Mutating an antibody Fv against a halobacterial DUF7344 protein

The target is a DUF7344 domain-containing protein from Halobacteria, possibly a single domain of it: MMENVTHEDEDNQLSNDVLFDVLSHERRRFALYCLKRYQTPISLVDLADEVARLEYDAETPLQVSGEDVKEIYLHLYHSHIPRMEEANLLKYSQENDTVYLKSDISDLKPGKFI

The starting Fv, with VH and VL each numbered sequentially: VH: EVQLVQSGAEVKKPGASVKVSCKASGYTSTIPFIYWVRQAPGQGLEWIGEIYPQRGYTNFNEKFKSRATLTVDTSTSTAYLELSSLRSEDTAVYYCARGFSFIYWGQGTLVTVSS VL: DIQMTQSPSSLSASVGDRVTITCKASQNVGKALAWFQQKPGKAPKGLIYSGSRLQSGVPSRFSGSGSGTDFTLTISSLQPEDFATYYCQQGYGDPWTFGQGTKVEIK

Backbone model:
């Protein structure tokens, strides 16, 4: 049936398009990189610390001000994590304030884009 | 599984200080942001401030900044609010809460300030 | 300070009614808006975060919408346990502020 073949192709294309849209934002790319590097579950505050280190090109997260890390945590919590969860890249637990990387994205390596 | 358990009710005289505790449990890694909010009898909610223990970061509503102190004892996973120079208008239920959206709340600590 | 204004201040409703509560921020708060339910003598309970996202364990009859300055909490079919006071809260700017509350009473 033509509908079945069309849906499979469109589902794959839509999934790829959504993934590219999510990865178009630098902070989401840093977040994904950290999630793959540090193995999940990871707390959202620890993720924010590491994303801050990457964004500011710092050696340690402590070199970034608490106010700047709070801004990053705010954006992760309200925007980026929800967007990435909607795209099925991760799962967020409100109860523990933790992020779980979805296993079927293990082939995505943002660090490969050198 | 996440729980915030607060210390019991306090009765204070004007000019005294109070220290409210908030014990966090159920965390498997770092202690997240802890927020403090109060509610006077029959009134709405008022944000006091926040602490991010991992960085020692604190931030306060300007109304309380000169009288409030927030600390955390990481060995016991217990946050503290200390409010000094108490007045009768400080009579309220004091809550600790977790996360930007205040997902989990302590049970509240009634602080009564009367002469 | 960012002022949060809820409408209405109170309402009377019957079980099964659709209830809509609005919250207006005095400036753009993006999606940094949460909704809480509070029953007498109890701590507040989170319902909605980030404007529209349902907290875990909250019934699907609760929904939130809006972004920027205008936000809405909807209860699609009011249940006996939903009679309470509801608050919105912005988490965008210091100090974080709450709406004055909306009391939902049984008719």
């Amino acid at each position: 049936m033509m509908e079945n073949v069309t849906h499979e192709d469109e589902d794959n294309q839509l999934s790829n398009d959504v993934l590219f849209d999510v990865l178009s934002h630098e902070r989401r790319r840093f977040a994904l990189y950290c999630l793959k590097r540090y193995q999940t579950p990871i707390s959202l505050v620890d993720l924010a610390d590491e994303v801050a280190r990457l964004e500011y090109d710092a050696e340690t997260p402590l070199q970034v001000s608490g106010e700047d890390v709070k801004e990053i945590y705010l954006h992760l919590y309200h925007s980026h994590i929800p967007r990435m969860e909607e795209a099925n890249l991760l799962k967020y637990s409100q109860e523990n304030d933790t992020v779980y990387l979805k296993s079927d994205i293990s082939d995505l390596k943002p660090g490969k884009f050198i | 599984e996440v729980q915030l358990v607060q210390s019991g009710a306090e009765v204070k005289k004007p000019g005294a200080s109070v220290k409210v505790s908030c014990k966090a449990s159920g965390y498997t890694s770092t202690i997240p942001f802890i927020y403090w909010v109060r509610q006077a009898p029959g009134q709405g909610l008022e944000w006091i401030g926040e602490i991010y223990p991992q960085r020692g970061y604190t931030n306060f509503n300007e109304k309380f900044k000169s009288r409030a102190t927030l600390t955390v004892d990481t060995s016991t996973s217990t946050a503290y609010l200390e409010l000094s120079s108490l007045r009768s208008e400080d009579t309220a239920v004091y809550y600790c809460a977790r996360g930007f959206s205040f997902i989990y709340w302590g049970q509240g600590t009634l602080v009564t300030v009367s002469s | 300070d960012i002022q949060m204004t809820q409408s209405p201040s109170s309402l009377s409703a019957s079980v099964g009614d659709r209830v809509t509560i609005t919250c207006k921020a005095s400036q753009n708060v993006g999606k940094a808006l949460a909704w809480f339910q509070q029953k007498p003598g109890k701590a507040p309970k989170g319902l909605i975060y980030s404007g529209s996202r349902l907290q875990s364990g909250v019934p699907s009859r609760f929904s939130g919408s809006g972004s920027g300055t205008d936000f809405t909490l909807t209860i699609s079919s009011l249940q006996p346990e939903d009679f309470a006071t509801y608050y919105c809260q912005q988490g965008y700017g210091d100090p974080w502020t709450f709406g004055q509350g909306t009391k939902v009473e049984i008719k």

Every structure and outcome below is computed, and no binding has been measured.

The predicted outcome of VH Ser101Phe for engagement of the target is a loss. In the starting design, the first incumbent, this CDR-H3 serine lies against target Tyr77 and hydrogen-bonds to it. The variant cannot be placed reliably on the target, perhaps because a phenyl ring is too bulky for the space beside that tyrosine.

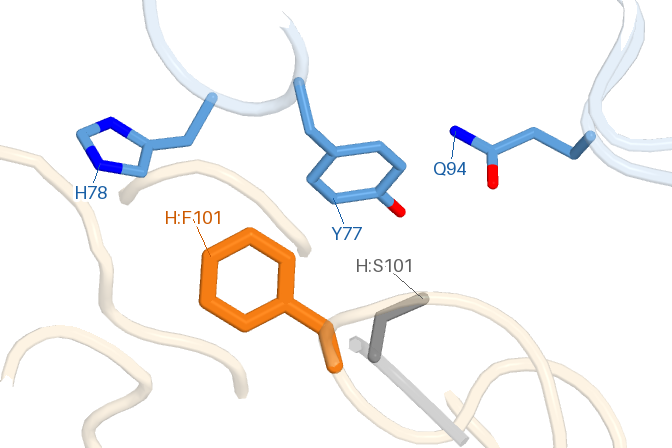
VH Ser101Phe near target Tyr77, His78 and Gln94, with the old side chain gray, the new one orange and target residues blue. Here and below, any dashes link polar atoms that lie close in one sampled model; the text counts only contacts that most of the models share.

The outcome of VH Tyr52Asp with VL Arg53Ser is a predicted loss of binding. VH Tyr52, in CDR-H2, touches target Val45 and hydrogen-bonds to Asp49, while VL Arg53, in CDR-L2, lies against target Pro82 and forms a salt bridge with Glu86. No dependable complex emerges. Either placing an acid near Asp49 or removing the salt bridge could be responsible.

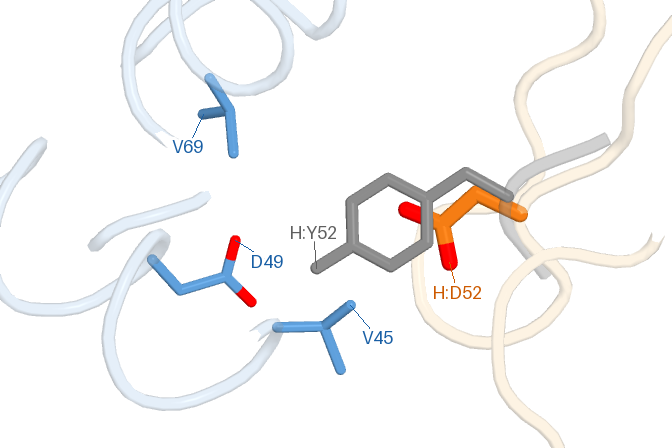
VH Tyr52Asp, overlaid on the incumbent's pose, with target Val45, Asp49 and Val69.

Predicted affinity after VL Tyr49Gln is reduced. This framework tyrosine rests against target Tyr77 and Gln94 and hydrogen-bonds to the latter. With glutamine, the position of the Fv becomes uncertain. The flat ring may supply support in this design that a flexible amide cannot.

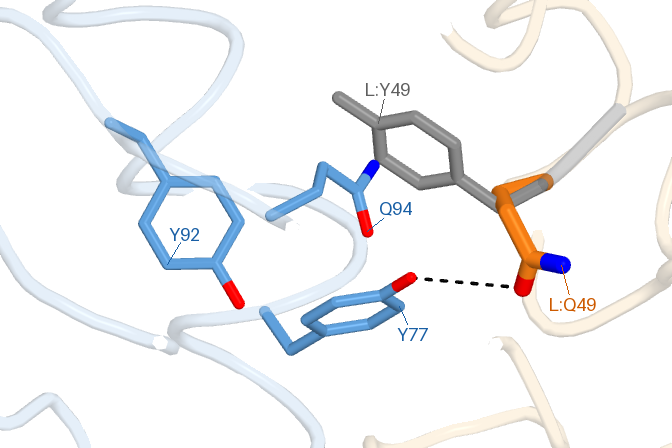
VL Tyr49Gln with target Tyr77, Tyr92 and Gln94.

Together, VH Arg98Leu and VL Ser50Tyr make predicted binding weaker. VH Arg98, in CDR-H3, hydrogen-bonds to the backbone of the target loop at Gln94, Glu95 and Asn96, and VL Ser50, in CDR-L2, to target His78. Leucine has no side-chain donors, and tyrosine needs far more room than serine. The variant has no trustworthy pose, and the two effects cannot be separated.

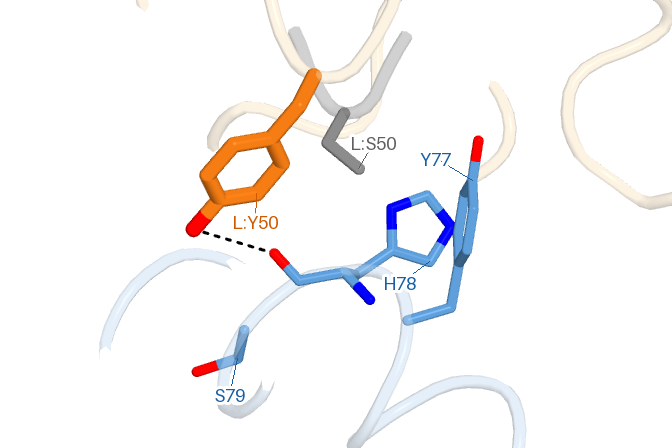
VL Ser50Tyr with target Tyr77, His78 and Ser79.

The variant carrying VH Phe33Leu and VL Ser50Gly is expected to lose affinity. VH Phe33, in CDR-H1, sits against target Lys70 and Tyr73. Leucine offers a smaller nonpolar surface, while glycine removes the hydroxyl that bonds to target His78. The binding mode is unresolved, and either mutation might account for it.

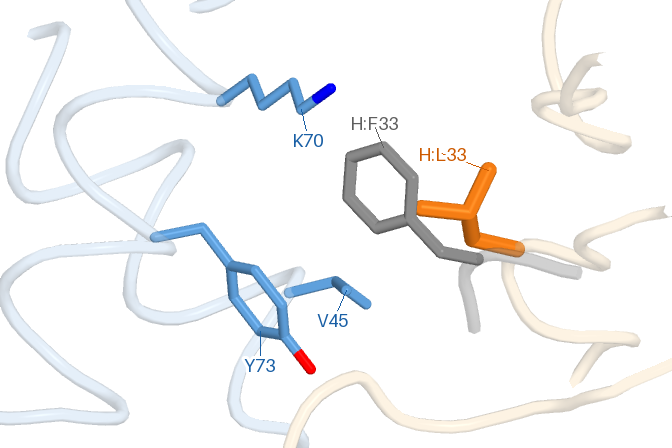
VH Phe33Leu, overlaid on the incumbent's pose, with target Val45, Lys70 and Tyr73.

For VH Ser101Gly, the predicted outcome is essentially no change in engagement. Glycine gives up the serine's contacts with target Tyr77, but the backbone of neighbouring VH Phe100 gains a hydrogen bond to that tyrosine, which may compensate. The serine side chain appears dispensable, and the incumbent stays.

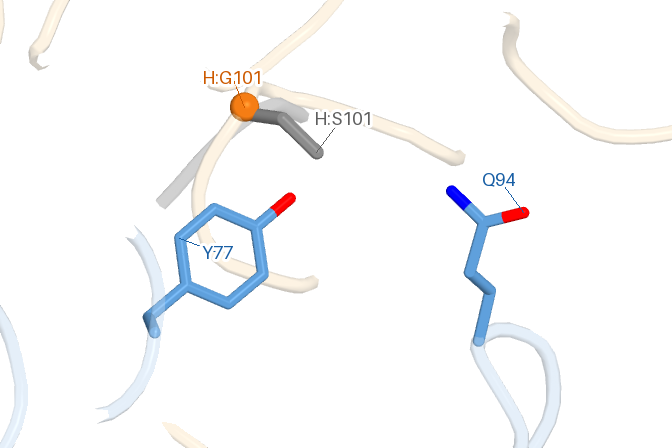
VH Ser101Gly with target Tyr77 and Gln94.

The outcome of VH Tyr52Phe with VH Arg55Leu is a loss of predicted binding. VH Arg55, in CDR-H2, forms a salt bridge with target Asp49, hydrogen-bonds to the backbone of Pro61 and Val64, and touches Leu62 and Val69. The variant yields no credible pose. Both new side chains are nonpolar, so the pair plausibly costs Asp49 two partners, though neither mutation is isolated.

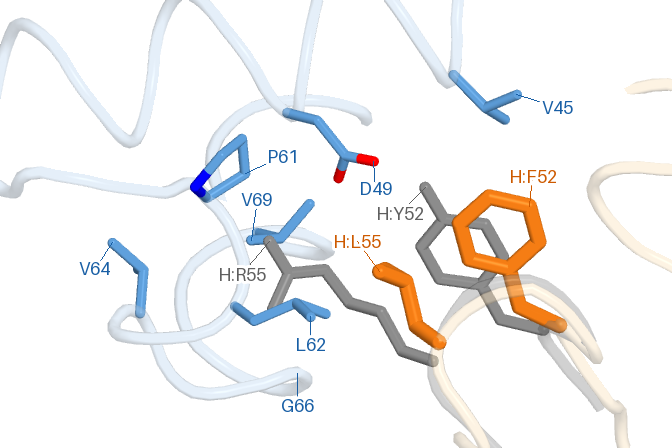
VH Arg55Leu and VH Tyr52Phe, overlaid on the incumbent's pose, with target Val45, Asp49, Pro61, Leu62, Val64, Gly66 and Val69.

Modelled affinity after VH Ser101Asn is about unchanged, and the incumbent stands. Asparagine only grazes target Tyr77, without the serine's hydrogen bond. Alongside the glycine and phenylalanine variants, this suggests that modest size matters more here than any particular bond.

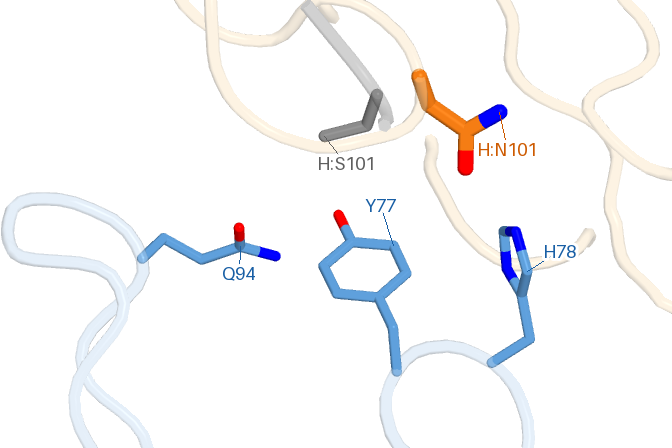
VH Ser101Asn with target Tyr77, His78 and Gln94.

VH Tyr52Arg makes predicted binding stronger. The tyrosine's hydrogen bond to target Asp49 and its contact with Val45 give way to a salt bridge with Asp49. Nearby, VH Gln54 loses its hydrogen bonds to target Asp46 and Asp49. Farther off, VH Arg98 loses its backbone bond to target Gln94, VL Gln55 gains a bond to that residue, and VH Phe100 reaches target His78. A positive charge probably suits the acidic helix around Asp49 well enough to outweigh the losses. This variant becomes the incumbent.

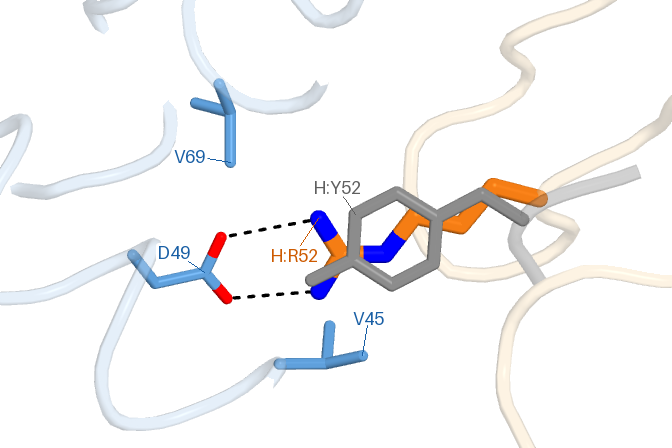
VH Tyr52Arg with target Val45, Asp49 and Val69.

The VH Phe100Pro variant is expected to gain affinity. At this CDR-H3 position, phenylalanine covers target Tyr73, Leu74, Tyr77 and His78, and proline keeps all but His78. VH Thr30 now touches target Val45, and VH Arg52 and Arg98 gain bonds to the backbone of target Val45 and Glu95, respectively. Hydrogen bonds from VH Ser101, VH Tyr104 and VL Gln55 disappear. Proline may fit the nonpolar helix face more compactly while stiffening the loop. The mutation joins VH Arg52 in the new incumbent.

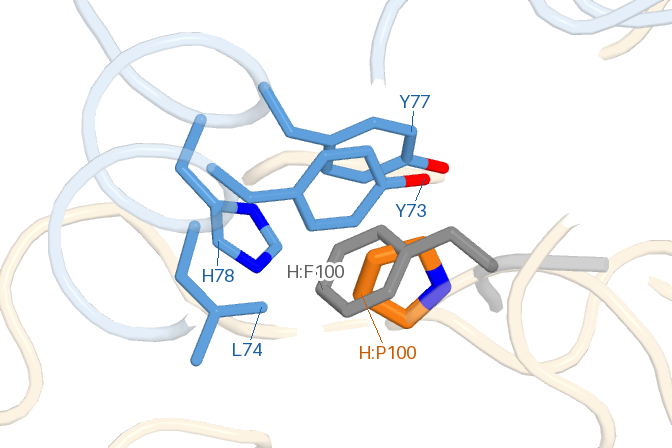
VH Phe100Pro with target Tyr73, Leu74, Tyr77 and His78.

The predicted outcome of VH Arg52Ser for engagement of the target is a loss. The arginine pairs with target Asp49, lies against Val45 and bonds to its backbone, whereas serine makes no lasting contact. VH Thr30 also loses a bond to target Asp46, and VH Phe33 its contact with Val45. New hydrogen bonds, from VH Thr28 and Ser29 to target Asn96 and from VH Gln54 to target Asp49, apparently cannot replace the arginine's reach and charge.

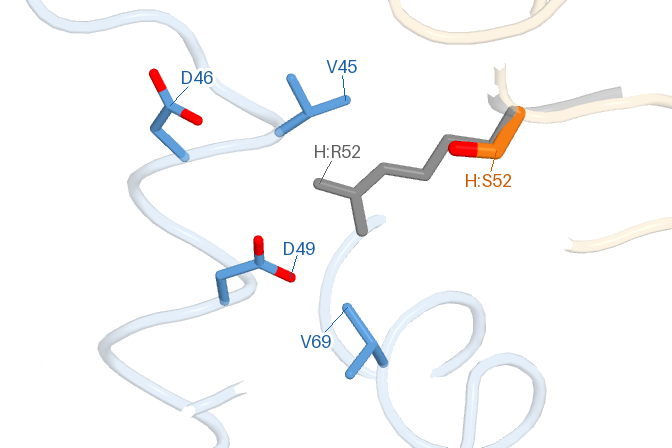
VH Arg52Ser with target Val45, Asp46, Asp49 and Val69.

The outcome of VH Pro100Glu is a large predicted loss of binding. Glutamate touches the same target residues, Tyr73, Leu74 and Tyr77, and only the bond from VH Arg55 to the backbone of target Pro61 is lost. The contacts alone do not explain so steep a drop. A likely cause is the cost of burying a carboxylate against a surface that accepts nonpolar phenylalanine and proline.

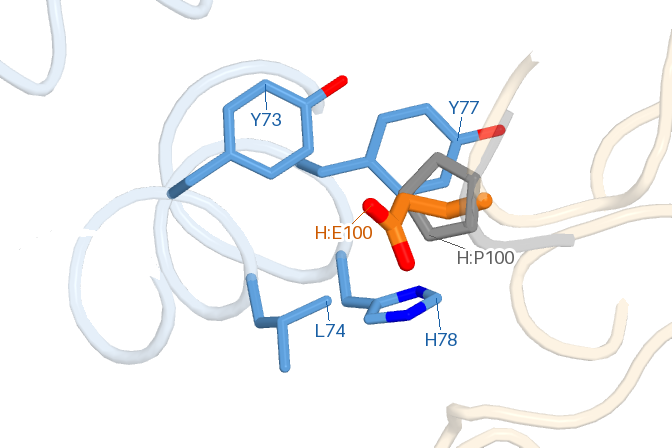
VH Pro100Glu with target Tyr73, Leu74, Tyr77 and His78.

Predicted affinity after VL Ser50Tyr, this time alone, is sharply reduced. The serine's hydrogen bond to target His78 is replaced by ring contacts with His78, Ser79 and Pro82. VH Tyr104 and VL Arg53 also gain bonds to the backbone of target Glu95 and Pro82, respectively. A broader footprint is thus no guarantee of a better design. The ring may crowd the helix, or the lost bond may matter, but the contacts do not settle which.

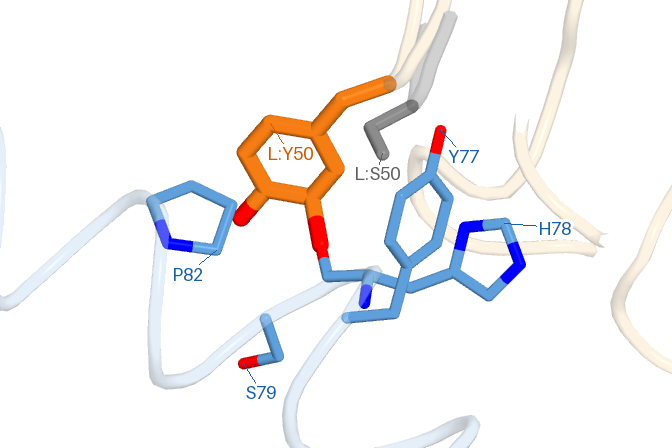
VL Ser50Tyr with target Tyr77, His78, Ser79 and Pro82.

Combining VH Ser101Gly with VL Lys31Ser makes predicted binding no different to speak of. Glycine again forgoes contact with target Tyr77. In CDR-L1, a lysine that merely brushes target His78 becomes a serine bonded to its backbone. Target Lys70 gains a hydrogen bond from VH Tyr57 and contact with VL Trp96, but loses some contact with VH Glu50, and VH Arg52 drops its backbone bond to target Val45. These exchanges seem to cancel, and neither mutation is kept.

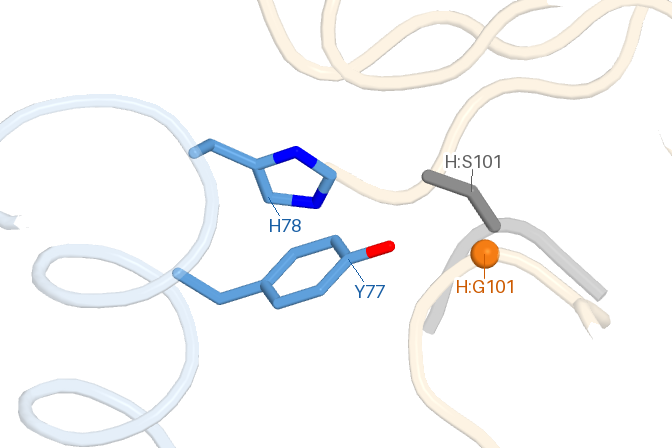
VH Ser101Gly with target Tyr77 and His78.

The variant with VH Gly99Asp and VL Tyr49Ser is expected to gain affinity. The CDR-H3 glycine has no regular contact with the target, while the tyrosine rests against target Tyr77 and Gln94. Both new side chains only skim those two residues. The added contacts lie nearby: VH Ser101 regains its bond to target Tyr77, VH Tyr104 meets Gln94 and VH Arg98 settles against Glu95, although VH Arg52 loses its backbone bond to target Val45.

The pair may let CDR-H3 seat differently, but neither mutation can be credited alone. Since VL Tyr49Gln was unfavorable in the starting design, losing the ring may pay only with serine or with these neighbours. Both mutations pass into the incumbent.

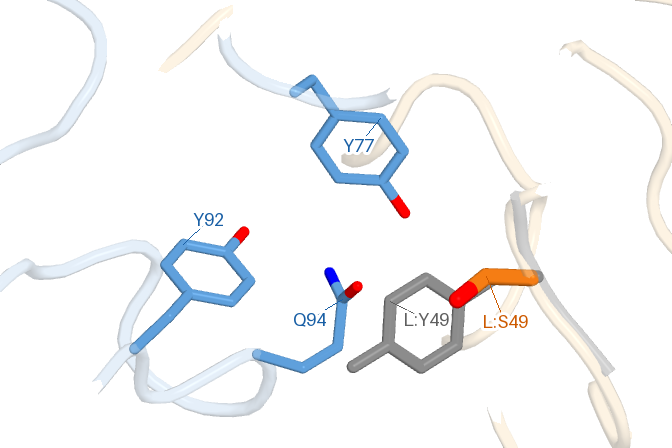
VL Tyr49Ser with target Tyr77, Tyr92 and Gln94.

For VL Gly30Asp, the predicted outcome is no real change in engagement. Neither residue at this CDR-L1 position holds a contact with the target, which probably explains the tolerance. VH Val2 picks up a contact with target Glu95 to no evident benefit, and the incumbent is retained.

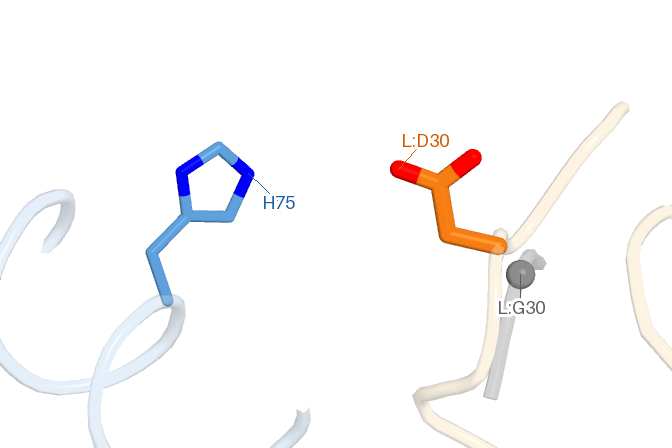
VL Gly30Asp with target His75.

The best design overall carries VH Tyr52Arg, VH Gly99Asp, VH Phe100Pro and VL Tyr49Ser. It is predicted to bind far better than the starting Fv, and its interface is modelled with confidence.

Its sequence is: VH: EVQLVQSGAEVKKPGASVKVSCKASGYTSTIPFIYWVRQAPGQGLEWIGEIRPQRGYTNFNEKFKSRATLTVDTSTSTAYLELSSLRSEDTAVYYCARDPSFIYWGQGTLVTVSS VL: DIQMTQSPSSLSASVGDRVTITCKASQNVGKALAWFQQKPGKAPKGLISSGSRLQSGVPSRFSGSGSGTDFTLTISSLQPEDFATYYCQQGYGDPWTFGQGTKVEIK

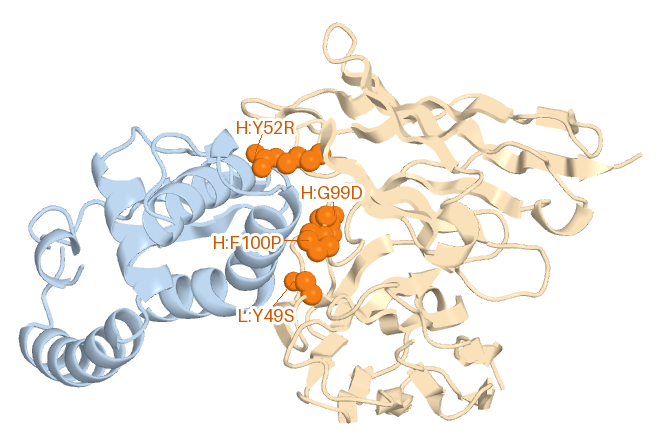
The final complex, with the target pale blue, the Fv pale orange and side chains that differ from the start as orange spheres.

For this target, the predictions favor long, positive side chains at VH 52 and 55, both paired with target Asp49, and a nonpolar residue at VH 100 against target Tyr73, Leu74 and Tyr77, with proline the best tried. They favor small residues at VH 101 beside target Tyr77, serine at VL 50 for target His78, and VH Asp99 together with VL Ser49.

Other contacts persist in the favored design, although their individual worth is untested. VH Glu50 and VL Asp94 answer the charge of target Lys70, with the rings of VH Phe33 and Tyr57 alongside. VH Arg98 bonds to the target backbone at Gln94 and Glu95, and VL Arg53 pairs with a target glutamate, now Glu85. The predictions argue against an acid at VH 100, a short neutral residue at VH 52, and bulky aromatic rings at VH 101 or VL 50.